Interviewer: The target is a putative thioredoxin-disulfide reductase from Rosoideae incertae sedis.

Target sequence: MGEVWDLQYRVSKRRRSMALAKVQEIVSANPVVIFSERYESYSVCVKQLFFLKLGAPYKAIDLDDESDAIEIHAALAKWTGQMRLPSVFIGGKHIGDCLKTWDLHHEGKLVPLLTEAQVACPLAQVLTESPEDEFPQPTLEKRKSLE

Starting minibinder: GAAELREDIKRLLSMIRYFGQDLPEKMKQREQVKAAYLEVVAAHPDDDDSDEYKAALMKVFDKAKELLSAAGQAAQEQYMRKHGLAGQ

Predicted structure:
């Protein structure tokens, strides 16, 4: 192994270690943290859930704005097992991506998690609608008429 | 697979309604995406994991995802306008 290769390996390892420490510090210092991409649909959606529907404060880290975006993304993926953004943390705990956060909200579990982290949700409302009522299954009679 | 795509599309349509329920233009667009979803499902009554079926579902998924982003943005713009924050 050449000196150049060994040096580049040590620098890359140090940069990844620094990015993980930075991510963990941000997560520990803020009750709600969203690692996101500024214009990506799910990143936008989860921010709107907190702002518009819960009225809950959050800290957003848009990787588009970060010079160490690659290292941050790699650290998040290794730490949480989640490759895709957004990555949501509440009370220092990894919650998941946009769809997981939505599922928790629809199940009535998101607001309690925020309350445990001492985050008020002044706009929160109870969700009562079922998606299954909107999407009835096709009947067997329709299949026979296609014969 | 196709089952996961169908569940994701239904979840997205619920989210679009949640954000866009007071935005008549977004609710109209939502009904168009829902109609496209139902048409794809009806065209594949035996429901396998064929590449054709999954590709058709993916097109609907992409449209639903775009509409979710647009509905969320429109809802935020309406909120900001209502509270004197528009354009800031």
């Amino acid at each position: 192994m050449g000196e150049v290769w060994d040096l580049q390996y040590r620098v890359s390892k140090r940069r990844r270690s620094m990015a993980l420490a930075k991510v963990q510090e941000i997560v520990s210092a803020n009750p709600v943290v969203i690692f996101s991409e500024r214009y990506e649909s799910y990143s936008v959606c989860v921010k709107q859930l907190f702002f518009l529907k819960l009225g809950a404060p959050y800290k957003a880290i848009d990787l588009d704005d970060e010079s160490d975006a690659i290292e941050i993304h790699a650290a998040l993926a290794k730490w949480t097992g989640q490759m895709r953004l957004p990555s949501v943390f509440i009370g220092g705990k990894h919650i998941g991506d946009c769809l997981k956060t939505w599922d928790l909200h629809h199940e009535g579990k998101l607001v309690p998690l925020l309350t445990e982290a001492q985050v008020a949700c002044p706009l929160a409302q109870v969700l009562t609608e079922s998606p299954e009522d909107e999407f009835p299954q096709p009947t067997l009679e329709k299949r026979k008429s296609l014969e | 697979g196709a089952a996961e795509l169908r569940e994701d599309i239904k979840r997205l349509l619920s989210m679009i309604r949640y954000f866009g329920q007071d935005l008549p233009e977004k609710m109209k667009q939502r009904e168009q995406v829902k109609a496209a979803y139902l048409e794809v499902v009806a065209a594949h009554p035996d429901d396998d994991d064929s590449d054709e079926y999954k590709a058709a579902l993916m097109k609907v998924f992409d449209k639903a995802k775009e509409l979710l982003s647009a509905a969320g943005q429109a809802a935020q713009e309406q909120y900001m306008r209502k509270h004197g924050l528009a354009g800031q």

Designer: All structures and binding outcomes here are computed predictions, not laboratory measurements.

Interviewer: Is binding enhanced by changing the binder's Arg11 to Gly?

Designer: No, predicted binding is greatly diminished. In helix 1, Arg11 lies against the target's Leu99 and Trp102 and forms a salt bridge with its Asp103. Glycine offers no side chain and may loosen the helix, though the mutant cannot be placed reliably enough to tell.

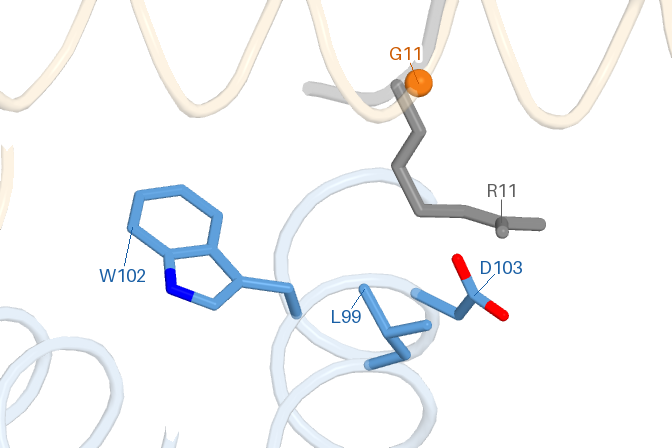
Arg11 to Gly near Leu99, Trp102 and Asp103, with the old side chain gray, the new residue orange and target residues blue. Only one of the repeated predictions is pictured each time, with dashes for its possible hydrogen bonds; only those that persist from model to model count as bonds in the text.

Interviewer: Is the mutant with Glu31 to Ile and Tyr37 to Ile stronger or weaker than the baseline?

Designer: Much weaker in the prediction, with no dependable binding pose. In helix 2, Glu31 sits near the target's like-charged Glu134, and Tyr37 rests on its Phe135. Losing that aromatic contact may outweigh any relief from repulsion, but the two effects cannot be separated.

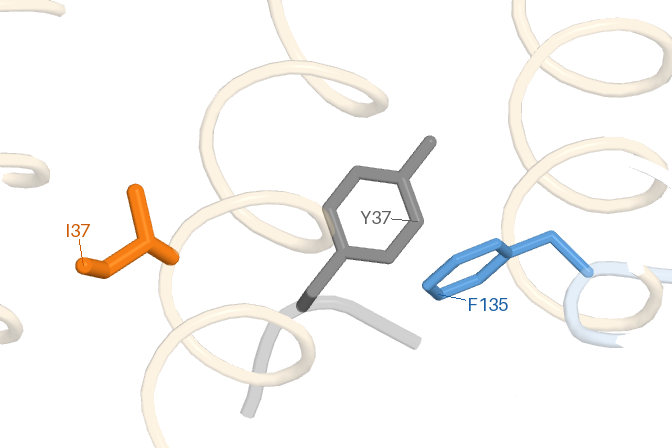
Tyr37 to Ile beside target Phe135, with the mutant laid onto the earlier pose.

Interviewer: Do Lys10 to Gly and Glu31 to Met make a better or worse binder?

Designer: A far worse one, as modelled, and its placement is uncertain. Lys10 in helix 1 also touches target Phe135, so removing its long side chain could be costly. Both double mutants replace the binder's Glu31, however, so that residue may matter despite its charge.

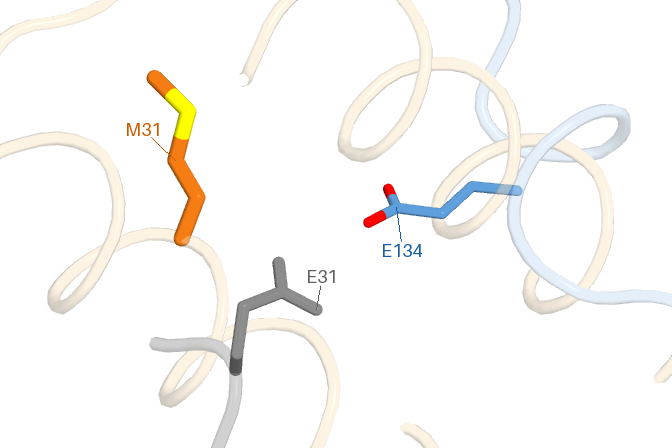
Glu31 to Met beside target Glu134, overlaid on the earlier pose.

Interviewer: Does Met15 to Ala improve binding, or is it a liability?

Designer: It's a large predicted liability. Met15 extends from helix 1 onto the target's Trp102. No convincing complex emerges with alanine, which is probably too short to cover that ring.

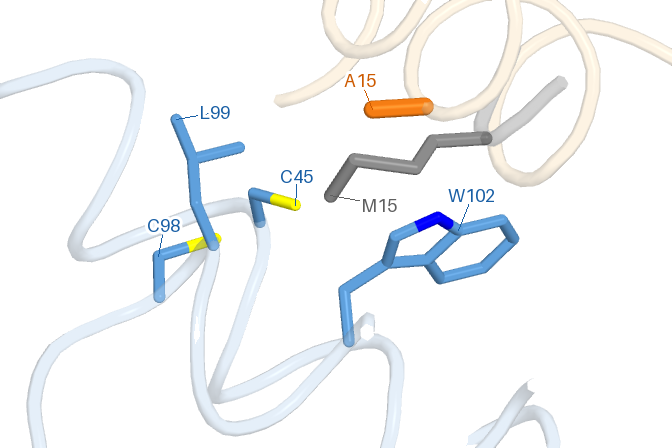
Met15 to Ala among target Cys45, Cys98, Leu99 and Trp102.

Interviewer: Is binding enhanced by Met15 to Glu with Arg17 to Phe?

Designer: No, computed binding falls sharply, leaving no trustworthy pose. Glutamate puts a charge where methionine meets target Trp102, and phenylalanine cannot reproduce Arg17's salt bridges to target Glu129 and Glu134. Either could account for the loss.

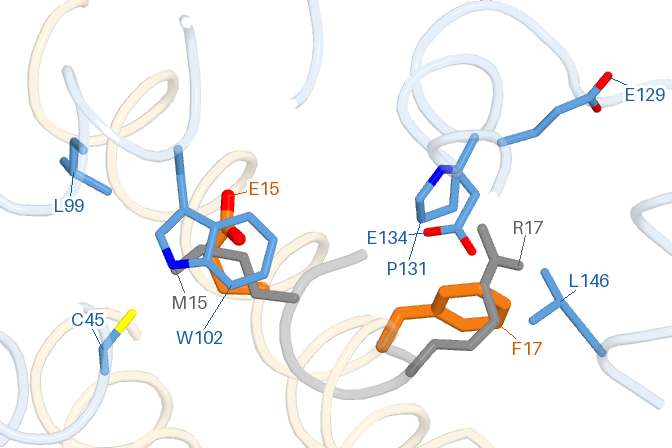
Met15 to Glu and Arg17 to Phe, with target residues including Trp102, Glu129 and Glu134.

Interviewer: Is the Tyr18 to Thr mutant stronger or weaker than the baseline, still the starting design?

Designer: Much stronger, by prediction, and it becomes the baseline. Tyr18 in helix 1 contacts the target's Lys53, Trp102, His105 and Leu127, hydrogen bonding to His105. Threonine keeps the Lys53 and Trp102 contacts, including a backbone hydrogen bond to Lys53, and bonds to target His106 instead of His105.

Next door, the binder's Phe19 trades target Leu49 and Lys53 for Leu52 and Trp102, while its Arg11 leaves Trp102. The smaller side chain may let the helix settle more comfortably around that tryptophan.

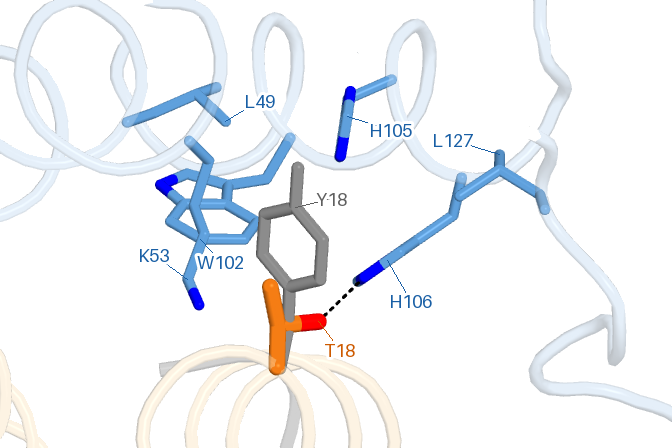
Tyr18 to Thr, with target residues including Lys53, Trp102, His105 and His106.

Interviewer: Do Tyr37 to Phe and Gln76 to Tyr make this new baseline better or worse?

Designer: Far worse, the prediction says. Phe37 still meets target Phe135, now joined by the binder's Leu38. In helix 3, Gln76 hydrogen bonds to target Gln48 and touches Leu52, whereas tyrosine simply leans on Gln48 and Phe51. The missing bond is a plausible cause, although this pair doesn't isolate it.

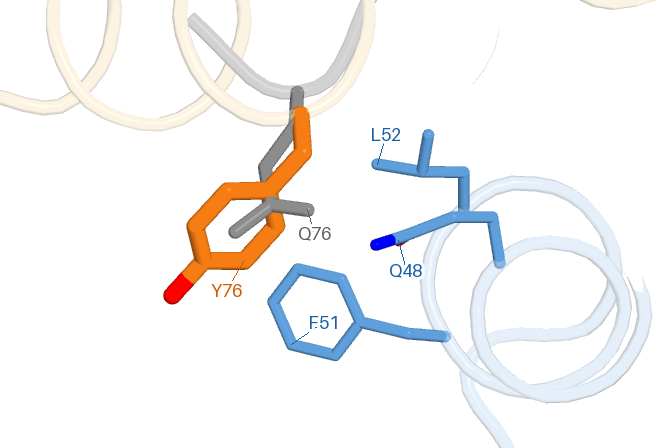
Gln76 to Tyr beside target Gln48, Phe51 and Leu52.

Interviewer: Does Ala75 to Ser help binding or hinder it?

Designer: Neither; it's predicted to be about neutral, so the baseline stays. Ala75 in helix 3 grazes target Leu52, and serine only brushes Leu52 and Lys53. The added hydroxyl appears to have no firm partner here.

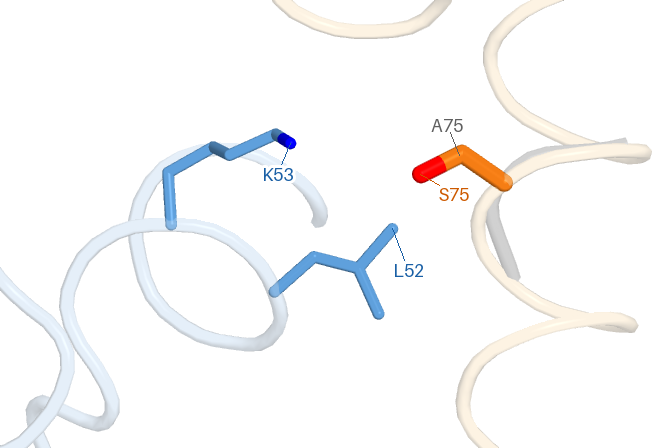
Ala75 to Ser near target Leu52 and Lys53.

Interviewer: Is binding enhanced by Asp8 to Met with Phe61 to Leu?

Designer: No, it's expected to be much diminished. Met8 in helix 1 turns a glancing contact with target Leu99 into a close one, and the binder's Met15 gains target Cys45. In helix 3, Leu61 loses Phe61's faint contact with target Tyr42. These contacts don't explain so large a drop.

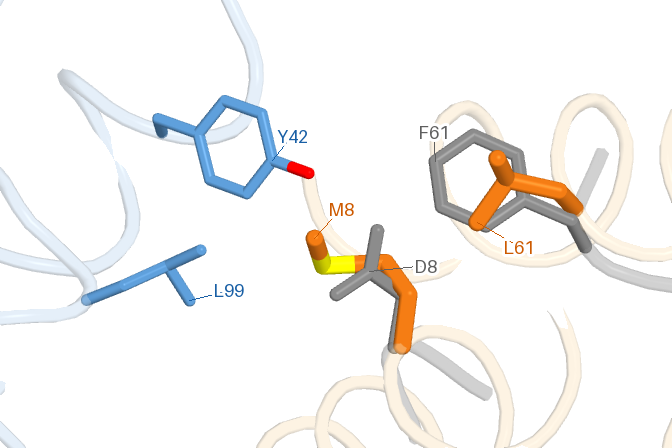
Asp8 to Met and Phe61 to Leu, with target Leu99 and Tyr42.

Interviewer: Is the Phe61 to Trp mutant stronger or weaker?

Designer: Far weaker, as computed. Tryptophan presses against target Tyr42 and hydrogen bonds to it. The binder's Ser69 also gains a bond to target Ser41, though its Thr18 loses the one to His106. Since leucine also appears in a poor mutant, phenylalanine may best fit the binder's own fold, but that is an inference.

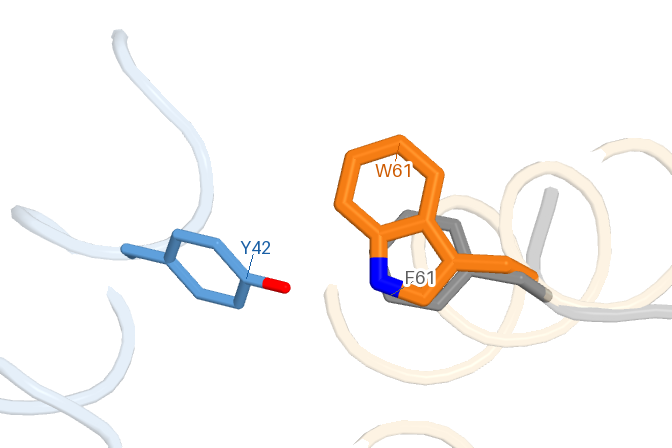
Phe61 to Trp beside target Tyr42.

Interviewer: Does His44 to Tyr give a better or worse binder?

Designer: Neither; predicted binding stays comparable, and the substitution isn't kept. Neither ring at this loop position makes lasting contact with the target, which probably explains the indifference.

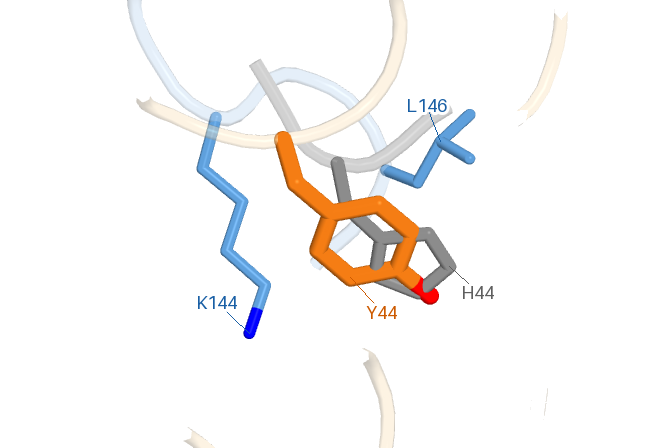
His44 to Tyr, with target Lys144 and Leu146.

Interviewer: Is Gly72 to Ser an improvement or a liability?

Designer: A serious liability in the prediction. Gly72 in helix 3 makes a backbone hydrogen bond to target Gln48, while serine only rests against that residue. The binder's Thr18 also loses its bond to target His106. Gains elsewhere, including a salt bridge from binder Lys65 to target Glu40, apparently don't compensate. A small polar side chain may bury too little surface to repay the disturbance.

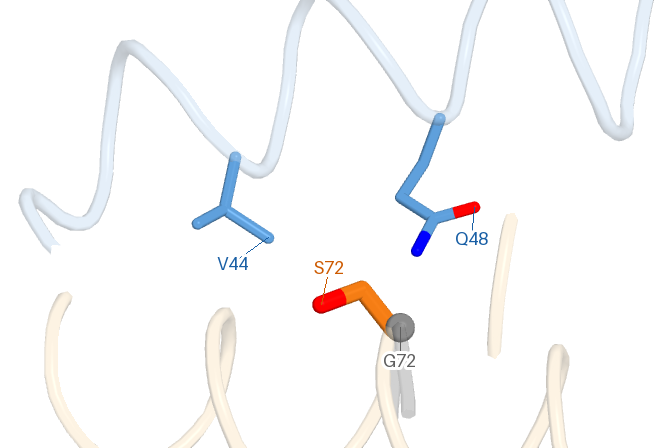
Gly72 to Ser beside target Val44 and Gln48.

Interviewer: Does Gln76 to Arg enhance binding?

Designer: No, modelled binding is greatly reduced. Arginine touches target Gln48 but gives up glutamine's hydrogen bond there and its contact with Leu52. The bonds from binder Gly72 to Gln48 and binder Thr18 to His106 disappear too. The longer, charged side chain seems to disrupt the local fit.

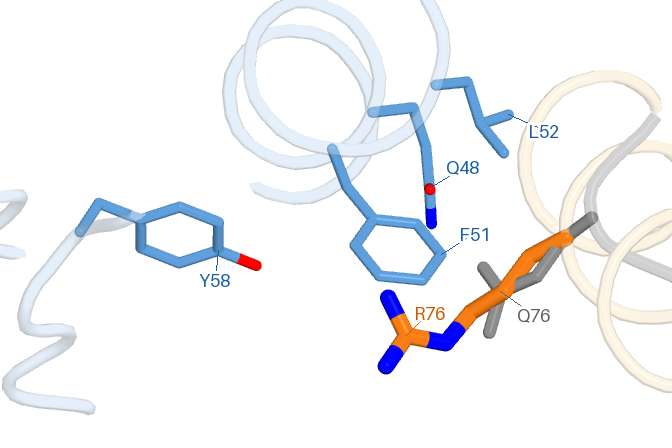
Gln76 to Arg among target Gln48, Phe51, Leu52 and Tyr58.

Interviewer: With Phe19 to Lys and Leu68 to Phe, is the binder stronger or weaker?

Designer: It's predicted to be much weaker, with no reliable placement. Phe19 nestles among the target's Cys45, Gln48, Leu52 and Trp102, and Leu68 reaches the same cysteine from helix 3. Lysine could bury a charge in this largely nonpolar patch, or the new ring could crowd it.

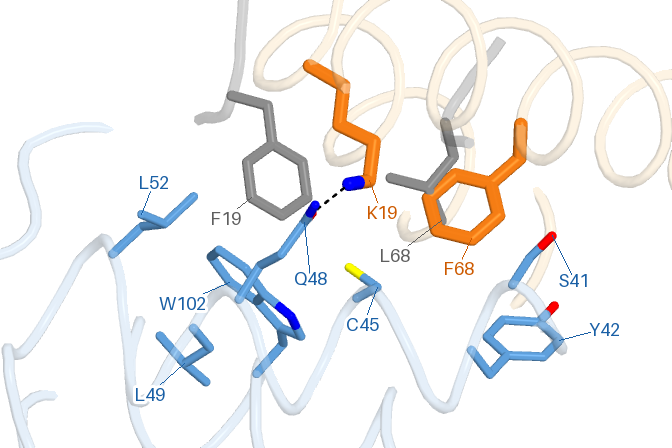
Phe19 to Lys and Leu68 to Phe, with target residues including Cys45, Gln48, Leu52 and Trp102.

Interviewer: Does Gln76 to Tyr alone make a better or worse binder?

Designer: A far worse one, by prediction, so it hurts even without Tyr37 to Phe. The ring lies against target Phe51 and Leu52, but the hydrogen bond to Gln48 is gone, as is binder Thr18's to His106. Aromatic contact seems a poor exchange for glutamine's slimmer, polar side chain.

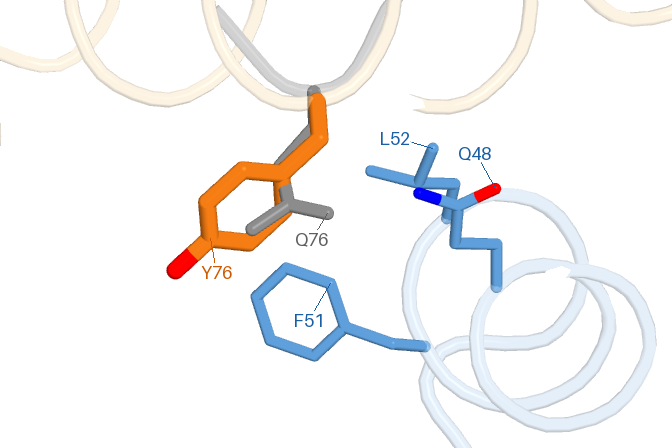
Gln76 to Tyr with target Gln48, Phe51 and Leu52.

Interviewer: Do Ser14 to Gly and Gln76 to Arg improve binding or harm it?

Designer: They harm computed binding severely. Glycine in helix 1 loses serine's contact with target Pro131. Arg76 does hydrogen bond to target Gln48 here, and touches Phe51, yet the binder's Gly72 and Thr18 again lose their bonds. Arginine alone already does badly, so the glycine's share is unclear.

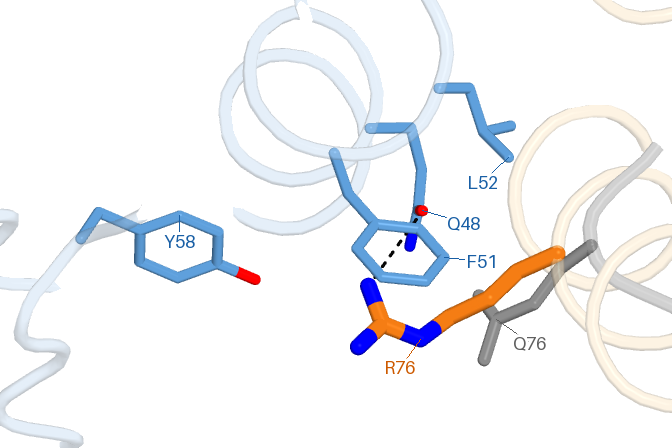
Gln76 to Arg near target Gln48, Phe51, Leu52 and Tyr58.

Interviewer: Is binding enhanced by Gly72 to Leu with Ala75 to Ser?

Designer: Yes, predicted binding is enhanced, and both enter the baseline. Leu72 keeps the backbone hydrogen bond to target Gln48 and spreads across Ser41, Val44, Cys45 and Gln48. Ser75 now hydrogen bonds to Gln48 as well. The binder's Ser14 gains a bond to target Trp102, while Thr18 loses its bond to His106, which therefore looks dispensable.

Leucine plausibly fills space that serine at position 72 cannot. Ala75 to Ser is neutral alone, but leucine isn't tried separately, so the gain may need both.

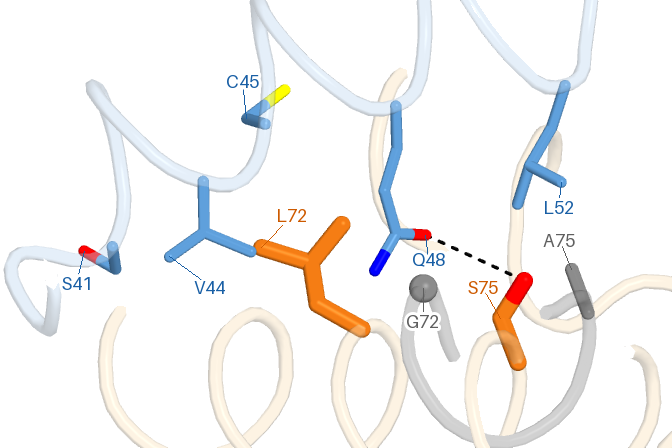
Gly72 to Leu and Ala75 to Ser among target Ser41, Val44, Cys45, Gln48 and Leu52.

Interviewer: Which design is best overall?

Designer: The one carrying Tyr18 to Thr, Gly72 to Leu and Ala75 to Ser. It is predicted to bind far better than the start, with a confidently modelled interface.

Final sequence: GAAELREDIKRLLSMIRTFGQDLPEKMKQREQVKAAYLEVVAAHPDDDDSDEYKAALMKVFDKAKELLSAALQASQEQYMRKHGLAGQ

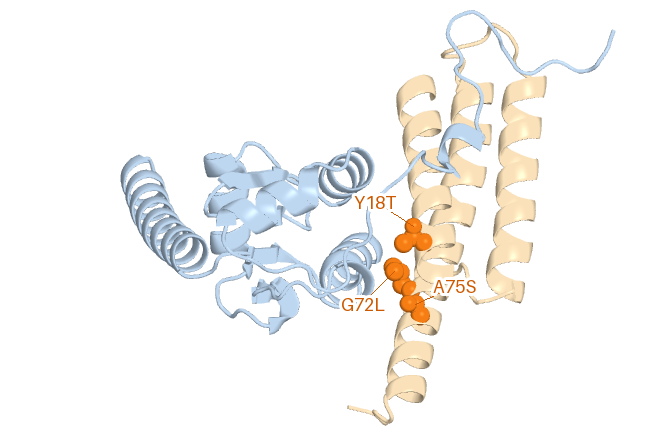
The final complex, with the target pale blue, the binder pale orange and side chains that differ from the start as orange spheres.

Interviewer: What does this target want from a binder?

Designer: On helix 1, the predictions favor Arg11 opposite target Asp103, with nonpolar Met15 and compact Thr18 against target Trp102. On helix 3, they favor hydrophobic Leu72 together with hydrogen-bonding Ser75 around target Gln48, while retaining Phe61 and Gln76.

The case for the binder's aromatic Phe19, for Lys10 and Tyr37 on target Phe135, and for positively charged Arg17 near target Glu134 is less certain, since each changes only alongside another residue. The predictions argue against trimming positions 11 or 15, placing serine at 72, or enlarging 61 or 76, even when new contacts appear.